A lysine on a loop of bacterial methylmalonyl-CoA epimerase marks this binding site, meeting two acidic side chains and a tyrosine from a 66-residue helical minibinder. All structures and binding effects described here are computed rather than measured.

Target: MKAKKIDHICIAVKNLSQAREIYENTLGLDLAAEYVAESEKIKVARYYLGEVALELMESTTPDGDVARFIEKKGEGVFLISYLVDDVDDALGELREKGEKTIDEKPRELMGNRYAFIMPPTRTCGVLTEIIEGDFNPGK

Starting binder: SNRLEEVRKASAGYSEEGQKEPLIELLKVLGKEAGIPITKEQLEEKRKRYSVEDLIELIEEIEDYQ

Folding the sequences together gives this model.
């Protein structure tokens, strides 16, 4: 596969309103969207910086993946997502190389296909996502 | 880890599918604890495609992340 750009970076936060205040006031960011992804148990504030989107994510439940991440590692970068041409082809290439990935098949959210690749220990400690298409949630 | 050792000991002598089932369940639990999103659909695909050893290797990688 070839990563064409960083599509977005997700940051796990304890309190979305407080995190928004920090990023908007400190870095002068303008909120592009705020949305809830109920299937993922998150609420998200989304910003655009050049070609990259920044997402601040708070868990809507105490047992959500973001809540569990914060419990183990604290607030911080949850994932980085890379644009690729075709998620199925990318997963196939990793499989042929003998890599074991979190996802065997693409997932779908709001019309975009995506996948988590190898566990973070195989990607320098960062949960790594690949995504295809034009991802523009909350619009 | 203790949980991985316990699962392997408890399922020793089972068929390959019988050994996989508790490993799939452990993978689900460990992913949840680490905040790694592993869906039911992805676990189903792994049951079909992964050997017992493949599941053990993946479990160990998720344990090391924590």
């Amino acid at each position: 596969m070839k990563a064409k750009k960083i599509d977005h970076i997700c940051i796990a936060v304890k309190n979305l309103s407080q995190a928004r205040e920090i990023y908007e006031n400190t870095l002068g960011l303008d909120l592009a969207a705020e949305y809830v992804a109920e299937s993922e148990k998150i609420k998200v504030a989304r910003y655009y910086l050049g070609e990259v989107a920044l997402e601040l994510m708070e868990s809507t439940t105490p047992d959500g993946d973001v809540a569990r991440f914060i419990e183990k590692k604290g607030e911080g970068v949850f994932l980085i997502s890379y644009l690729v041409d075709d998620v199925d082809d990318a997963l196939g290439e990793l499989r042929e190389k003998g890599e074991k990935t979190i996802d065997e098949k693409p997932r779908e959210l709001m019309g975009n296909r995506y996948a988590f690749i190898m566990p973070p220990t195989r990607t320098c400690g960062v949960l790594t996502e690949i995504i295809e298409g034009d991802f523009n949630p909350g619009k | 880890s203790n949980r991985l050792e316990e699962v392997r000991k408890a399922s020793a002598g089972y068929s390959e599918e019988g050994q996989k089932e508790p490993l799939i369940e452990l993978l689900k639990v460990l992913g949840k604890e680490a905040g790694i999103p592993i869906t039911k659909e992805q676990l189903e695909e792994k049951r079909k495609r992964y050997s017992v050893e493949d599941l053990i290797e993946l479990i160990e990688e998720i344990e090391d992340y924590q």

That lysine, target K100, pairs with binder D54 and E57. Nearby, binder I36 and P37 rest against nonpolar target side chains. Each candidate is made from, and compared with, the best design so far, called the incumbent.

## Candidate 1

I to P at position 36, with R to M at position 49, is predicted to bind much more weakly. In the incumbent, loop residue I36 lies against target I102 and P120, while R49 in helix 3 forms a salt bridge with target E104. Proline constrains the backbone and methionine lacks a charge, but without a reliable pose either explanation is conjecture.

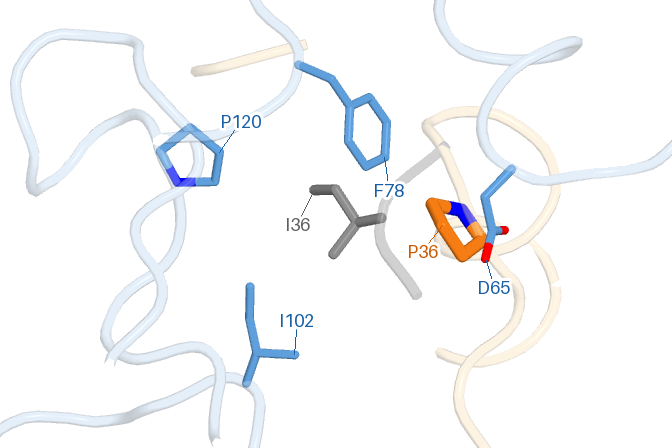
I to P at position 36, overlaid on the incumbent's pose, with the old side chain gray, the new orange, and target D65, F78, I102 and P120 blue. In every panel, a dashed line is a polar contact in that particular model; the description keeps to bonds found in a majority of the models.

## Candidate 2

Two charge reversals, R to E at position 49 and E to K at position 57, are expected to hurt. The original residues pair with target E104 and K100, respectively. Both replacements would face like charges, although the candidate cannot be placed dependably.

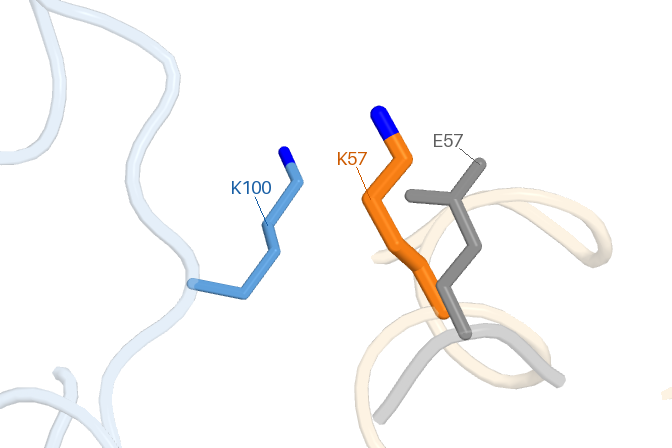
E to K at position 57, beside target K100.

## Candidate 3

Combining D to Y at position 54 with Q to E at position 66 underperforms in silico. In helix 4, tyrosine still touches target K100 but gives up the salt bridge. Terminal E66 gains one with target K72, which apparently does not compensate, and binder Y50 loses contact with target K100 and T101.

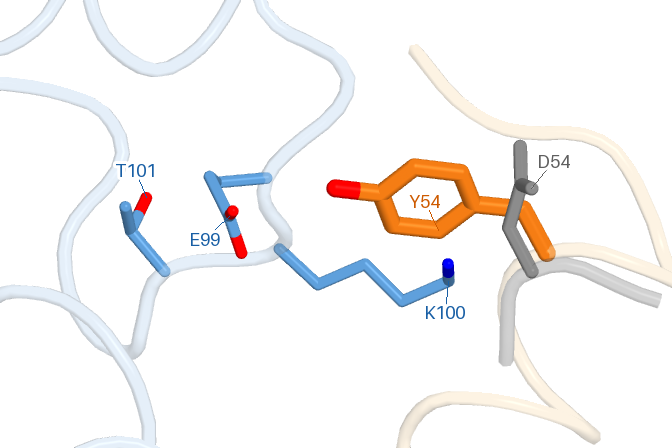
D to Y at position 54, near target E99, K100 and T101.

## Candidate 4

P to F at position 37, with Y to L at position 65, is computed to be strongly unfavorable. Loop residue P37 normally contacts target F116 and hydrogen-bonds through its backbone to R107, while binder Y65 rests on target K73 and P120. No trustworthy pose emerges to separate a distorted loop from lost aromatic packing.

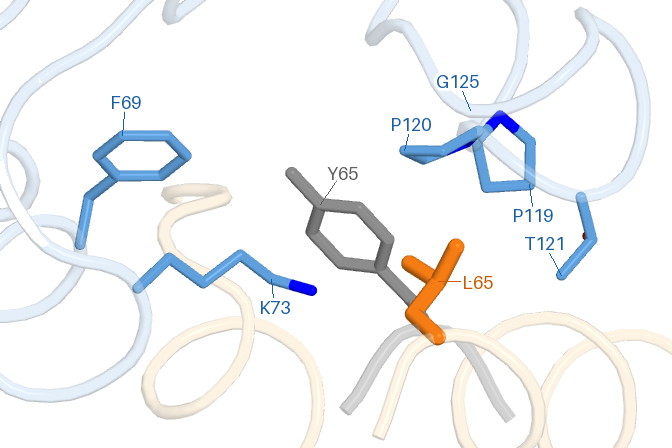
Y to L at position 65, among target F69, K73, P120 and G125.

## Candidate 5

Y to W at position 65, with Q to N at position 66, is predicted to bind more tightly and becomes the incumbent. At the end of helix 4, tryptophan keeps tyrosine's contacts and also reaches target G125. N66 only grazes target K72 and K73, so the larger ring is the likelier contributor, though it is not tested alone.

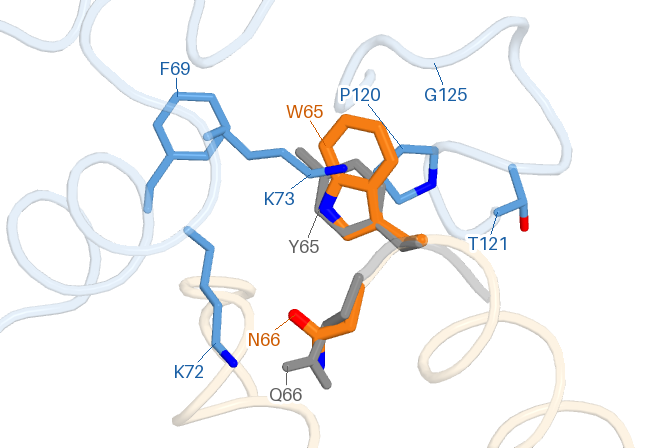
Y to W at position 65 and Q to N at position 66, near target K72, K73, P120 and G125.

## Candidate 6

I to E at position 38 and I to L at position 62 together underperform badly in silico. Loop position 38 skims target I102 and R107 before and after. In helix 4, L62 loses a faint contact with target P119, and binder L58 and E61 also leave that proline, suggesting a less well seated helix.

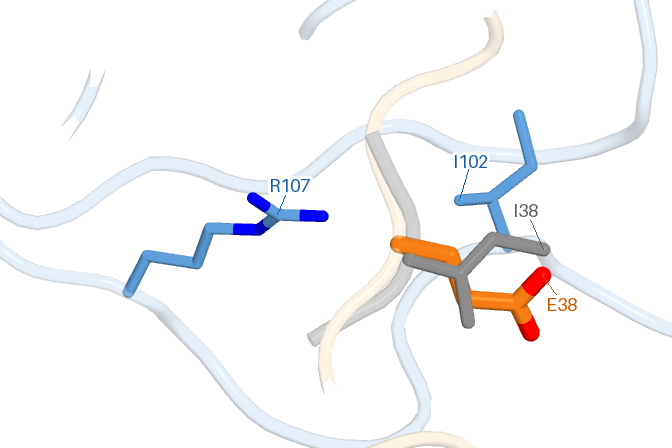
I to E at position 38, beside target I102 and R107.

## Candidate 7

I to V at position 38, Q to Y at position 42 and D to A at position 54 are expected to hurt severely. Alanine cannot keep the salt bridge to target K100, and tyrosine may crowd the target backbone at E104 and K105, where Q42 hydrogen-bonds. The modelled placement is too uncertain to confirm either cause.

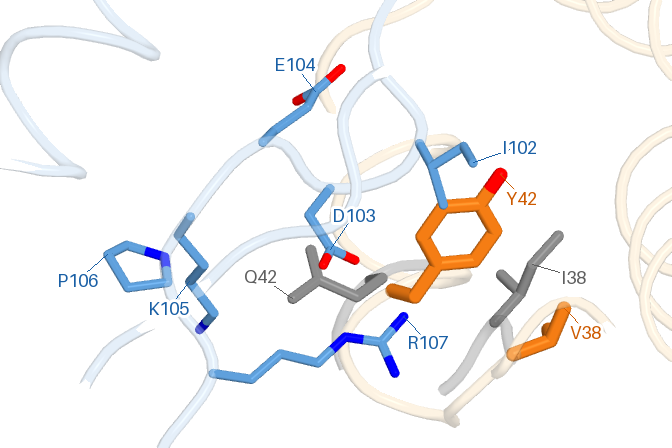
Q to Y at position 42 and I to V at position 38, along target I102 through R107.

## Candidate 8

With L to V at position 58 and E to T at position 61, the binder is predicted to bind far more weakly. Both original residues cover target P119, and E61 also engages target T121 and R122. Shorter, beta-branched side chains may reach less well and destabilize helix 4, but their contacts remain unresolved.

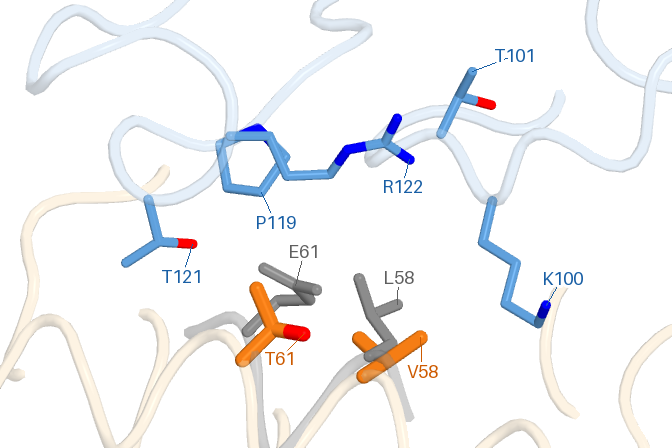
E to T at position 61 and L to V at position 58, near target K100, P119 and R122.

## Candidate 9

Q to A at position 42, with E to Q at position 53, is computed to be favorable, and both are carried forward. Alanine in helix 3 surrenders the hydrogen bonds to target E104 and K105, while position 53 stays off the interface. Binder P37, T39 and R49 gain packing against target L127, R107 and E104, respectively, perhaps because the smaller residue permits a closer approach.

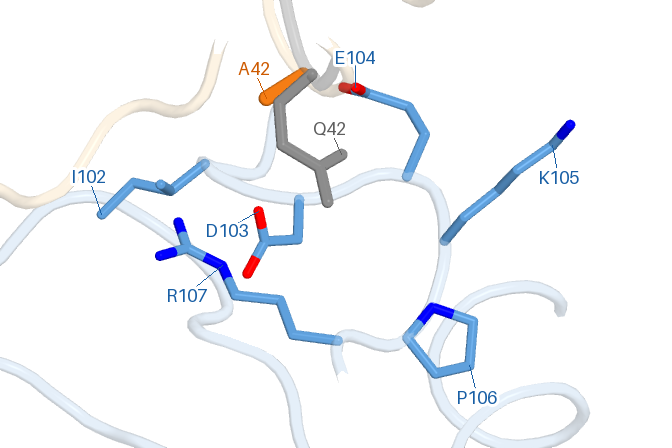
Q to A at position 42, facing target I102 through R107.

## Candidate 10

Y to W at position 50 and I to V at position 62 are expected to hurt greatly. Loop residue W50 retains contact with target K100 and E104 but loses tyrosine's hydrogen bond to the target T101 backbone. Valine no longer reaches target P119. Either loss could matter.

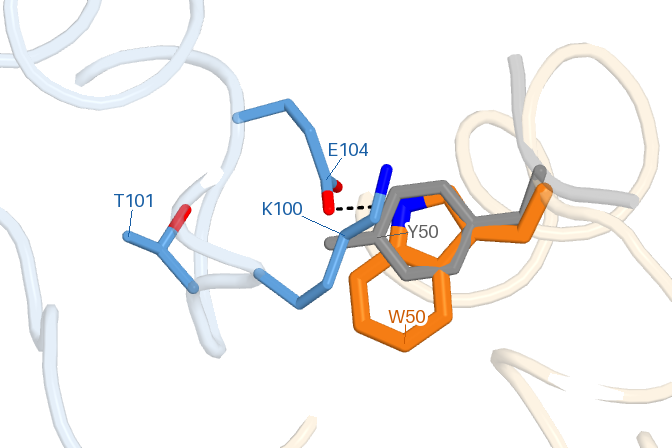
Y to W at position 50, beside target K100, T101 and E104.

## Candidate 11

G to I at position 35, with R to E at position 49, is computed to be highly unfavorable. The loop glycine sits near target D65, R68, F69 and F78, where isoleucine may not fit. Glutamate could relieve repulsion from target R95 and K105 but would confront E104. No credible pose is available to check these ideas.

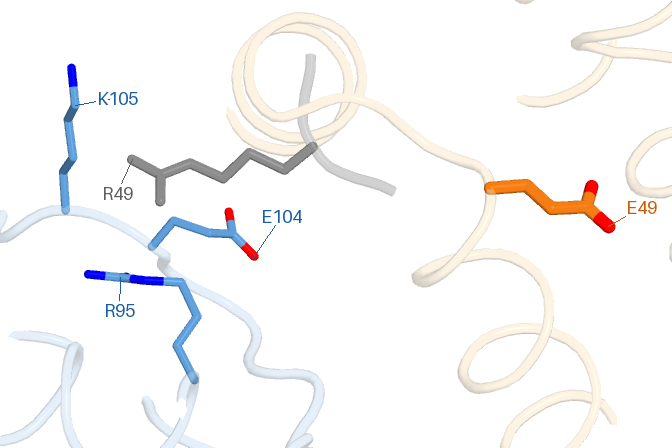
R to E at position 49, overlaid on the incumbent's pose, near target R95, E104 and K105.

## Candidate 12

G to A at position 31, E to D at position 61 and D to A at position 64 outperform the incumbent in silico and are retained. D61 keeps the salt bridge to target R122 and adds packing against P119. Binder A64 settles onto target T121, which also gains a hydrogen bond from the binder's W65 backbone. A31 makes no lasting contact but may stabilize helix 2, so the credit cannot be divided.

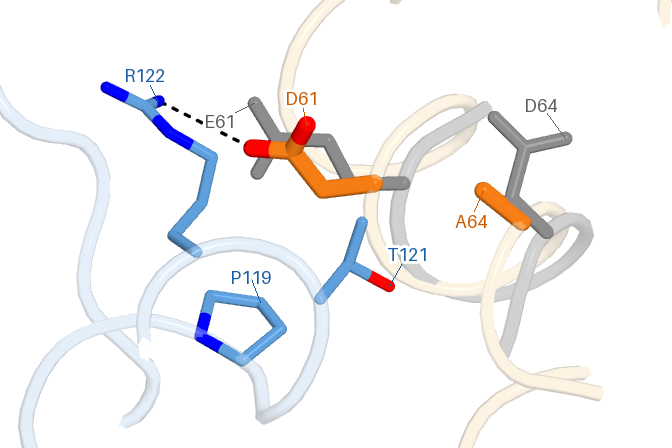
E to D at position 61 and D to A at position 64, near target P119, T121 and R122.

## Candidate 13

S to I at position 11, with Y to W at position 50, leaves predicted binding essentially unchanged, and the incumbent stays. Position 11, in helix 1, is off the interface, and tryptophan again loses the bond to target T101. This tolerance points toward V62 as the liability in candidate 10, although the backgrounds differ.

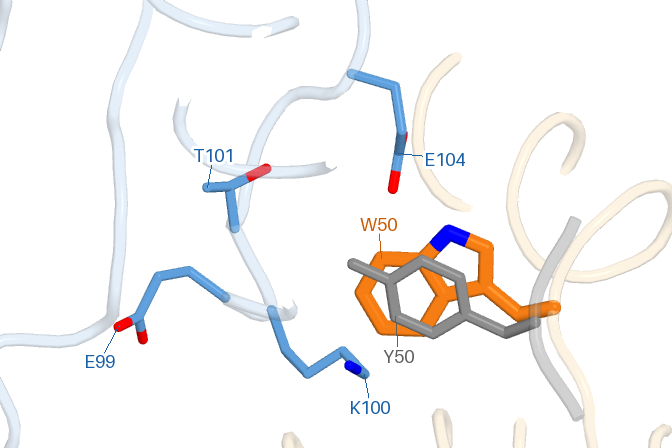
Y to W at position 50, near target E99, K100, T101 and E104.

## Candidate 14

L to I at position 55, with D to P at position 61, is predicted to bind much more weakly. Neither residue at 55 engages the target. Proline forfeits the salt bridge to target R122 and the packing on P119, and its lack of an amide hydrogen probably disturbs helix 4.

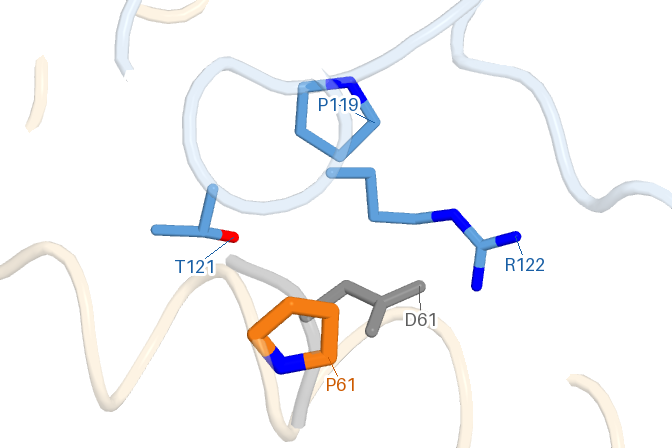
D to P at position 61, beside target P119, T121 and R122.

## Candidate 15

A to G at position 34 and K to E at position 40 are expected to help, and both enter the incumbent. Position 34, in helix 2, only brushes target F69 in either form, while position 40, in helix 3, has no persistent partner. The contacts do not explain the gain.

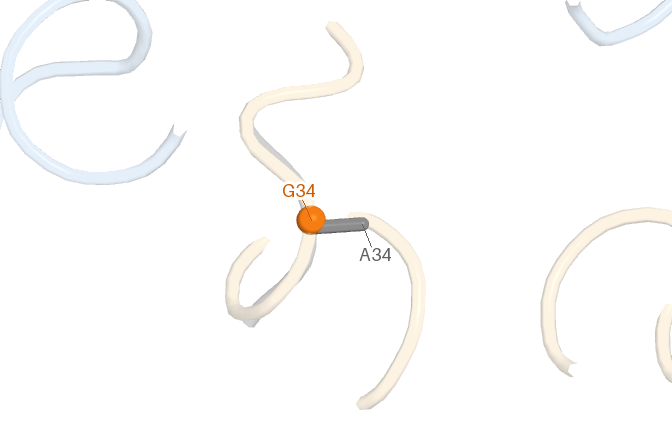
A to G at position 34, with no target residue close enough to draw.

## Candidate 16

Y to D at position 50, I to H at position 62 and A to M at position 64 underperform in silico. H62 and M64 preserve packing against target P119 and T121, respectively. Aspartate loses tyrosine's packing and hydrogen bonds and brings a negative charge near target E104, making it the most plausible cause.

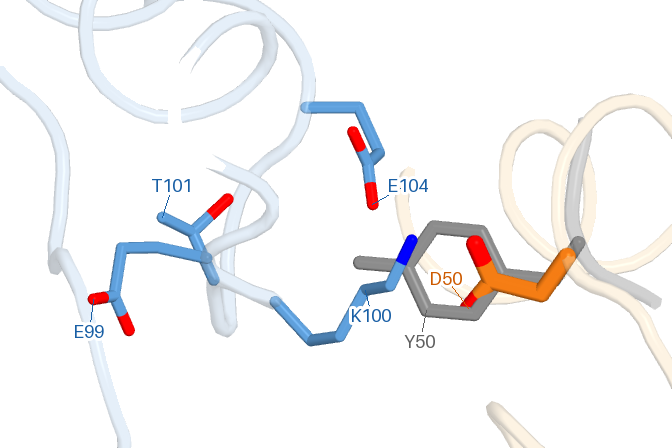
Y to D at position 50, near target K100, T101 and E104.

## The resulting design

Candidate 15 is the overall best and is predicted to bind far more tightly than the starting binder. It combines its own substitutions with those of candidates 5, 9 and 12.

Final binder: SNRLEEVRKASAGYSEEGQKEPLIELLKVLAKEGGIPITEEALEEKRKRYSVQDLIELIEDIEAWN

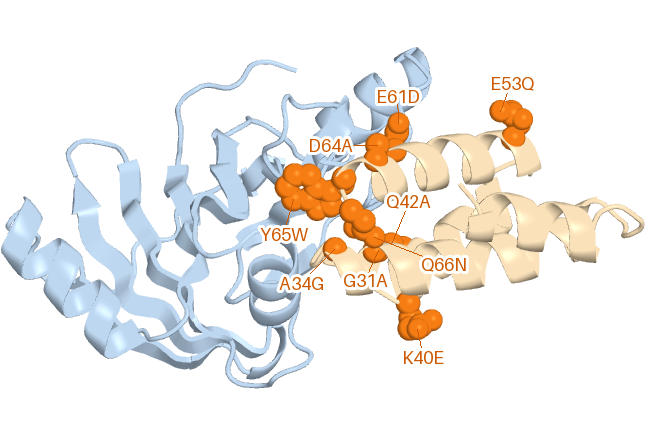
The final complex, with the target pale blue, the binder pale orange and side chains that differ from the start as orange spheres.

The predictions favor a binder that matches the target's charged loops. Acidic residues at binder positions 54 and 57 meet target K100, and aspartate at 61 meets target R122. Binder E45 and K46, never varied, pair with target K105 and E104. Position 50 suits an aromatic residue able to hydrogen-bond, and arginine remains preferred at 49 despite neighboring target R95.

Packing comes from binder I36 and P37 in the loop, L58 and I62 over target P119, and a large aromatic residue at 65 against target K73, P120 and G125. Alanine is well accommodated at 42 and 64.

The predictions disfavor reversed or deleted charges opposite target K100, acids at 49 or 50, bulky residues at 35 or 37, proline at 36 or 61, and lost packing on target P119. Because every candidate changes several residues, these preferences for individual positions remain inferences.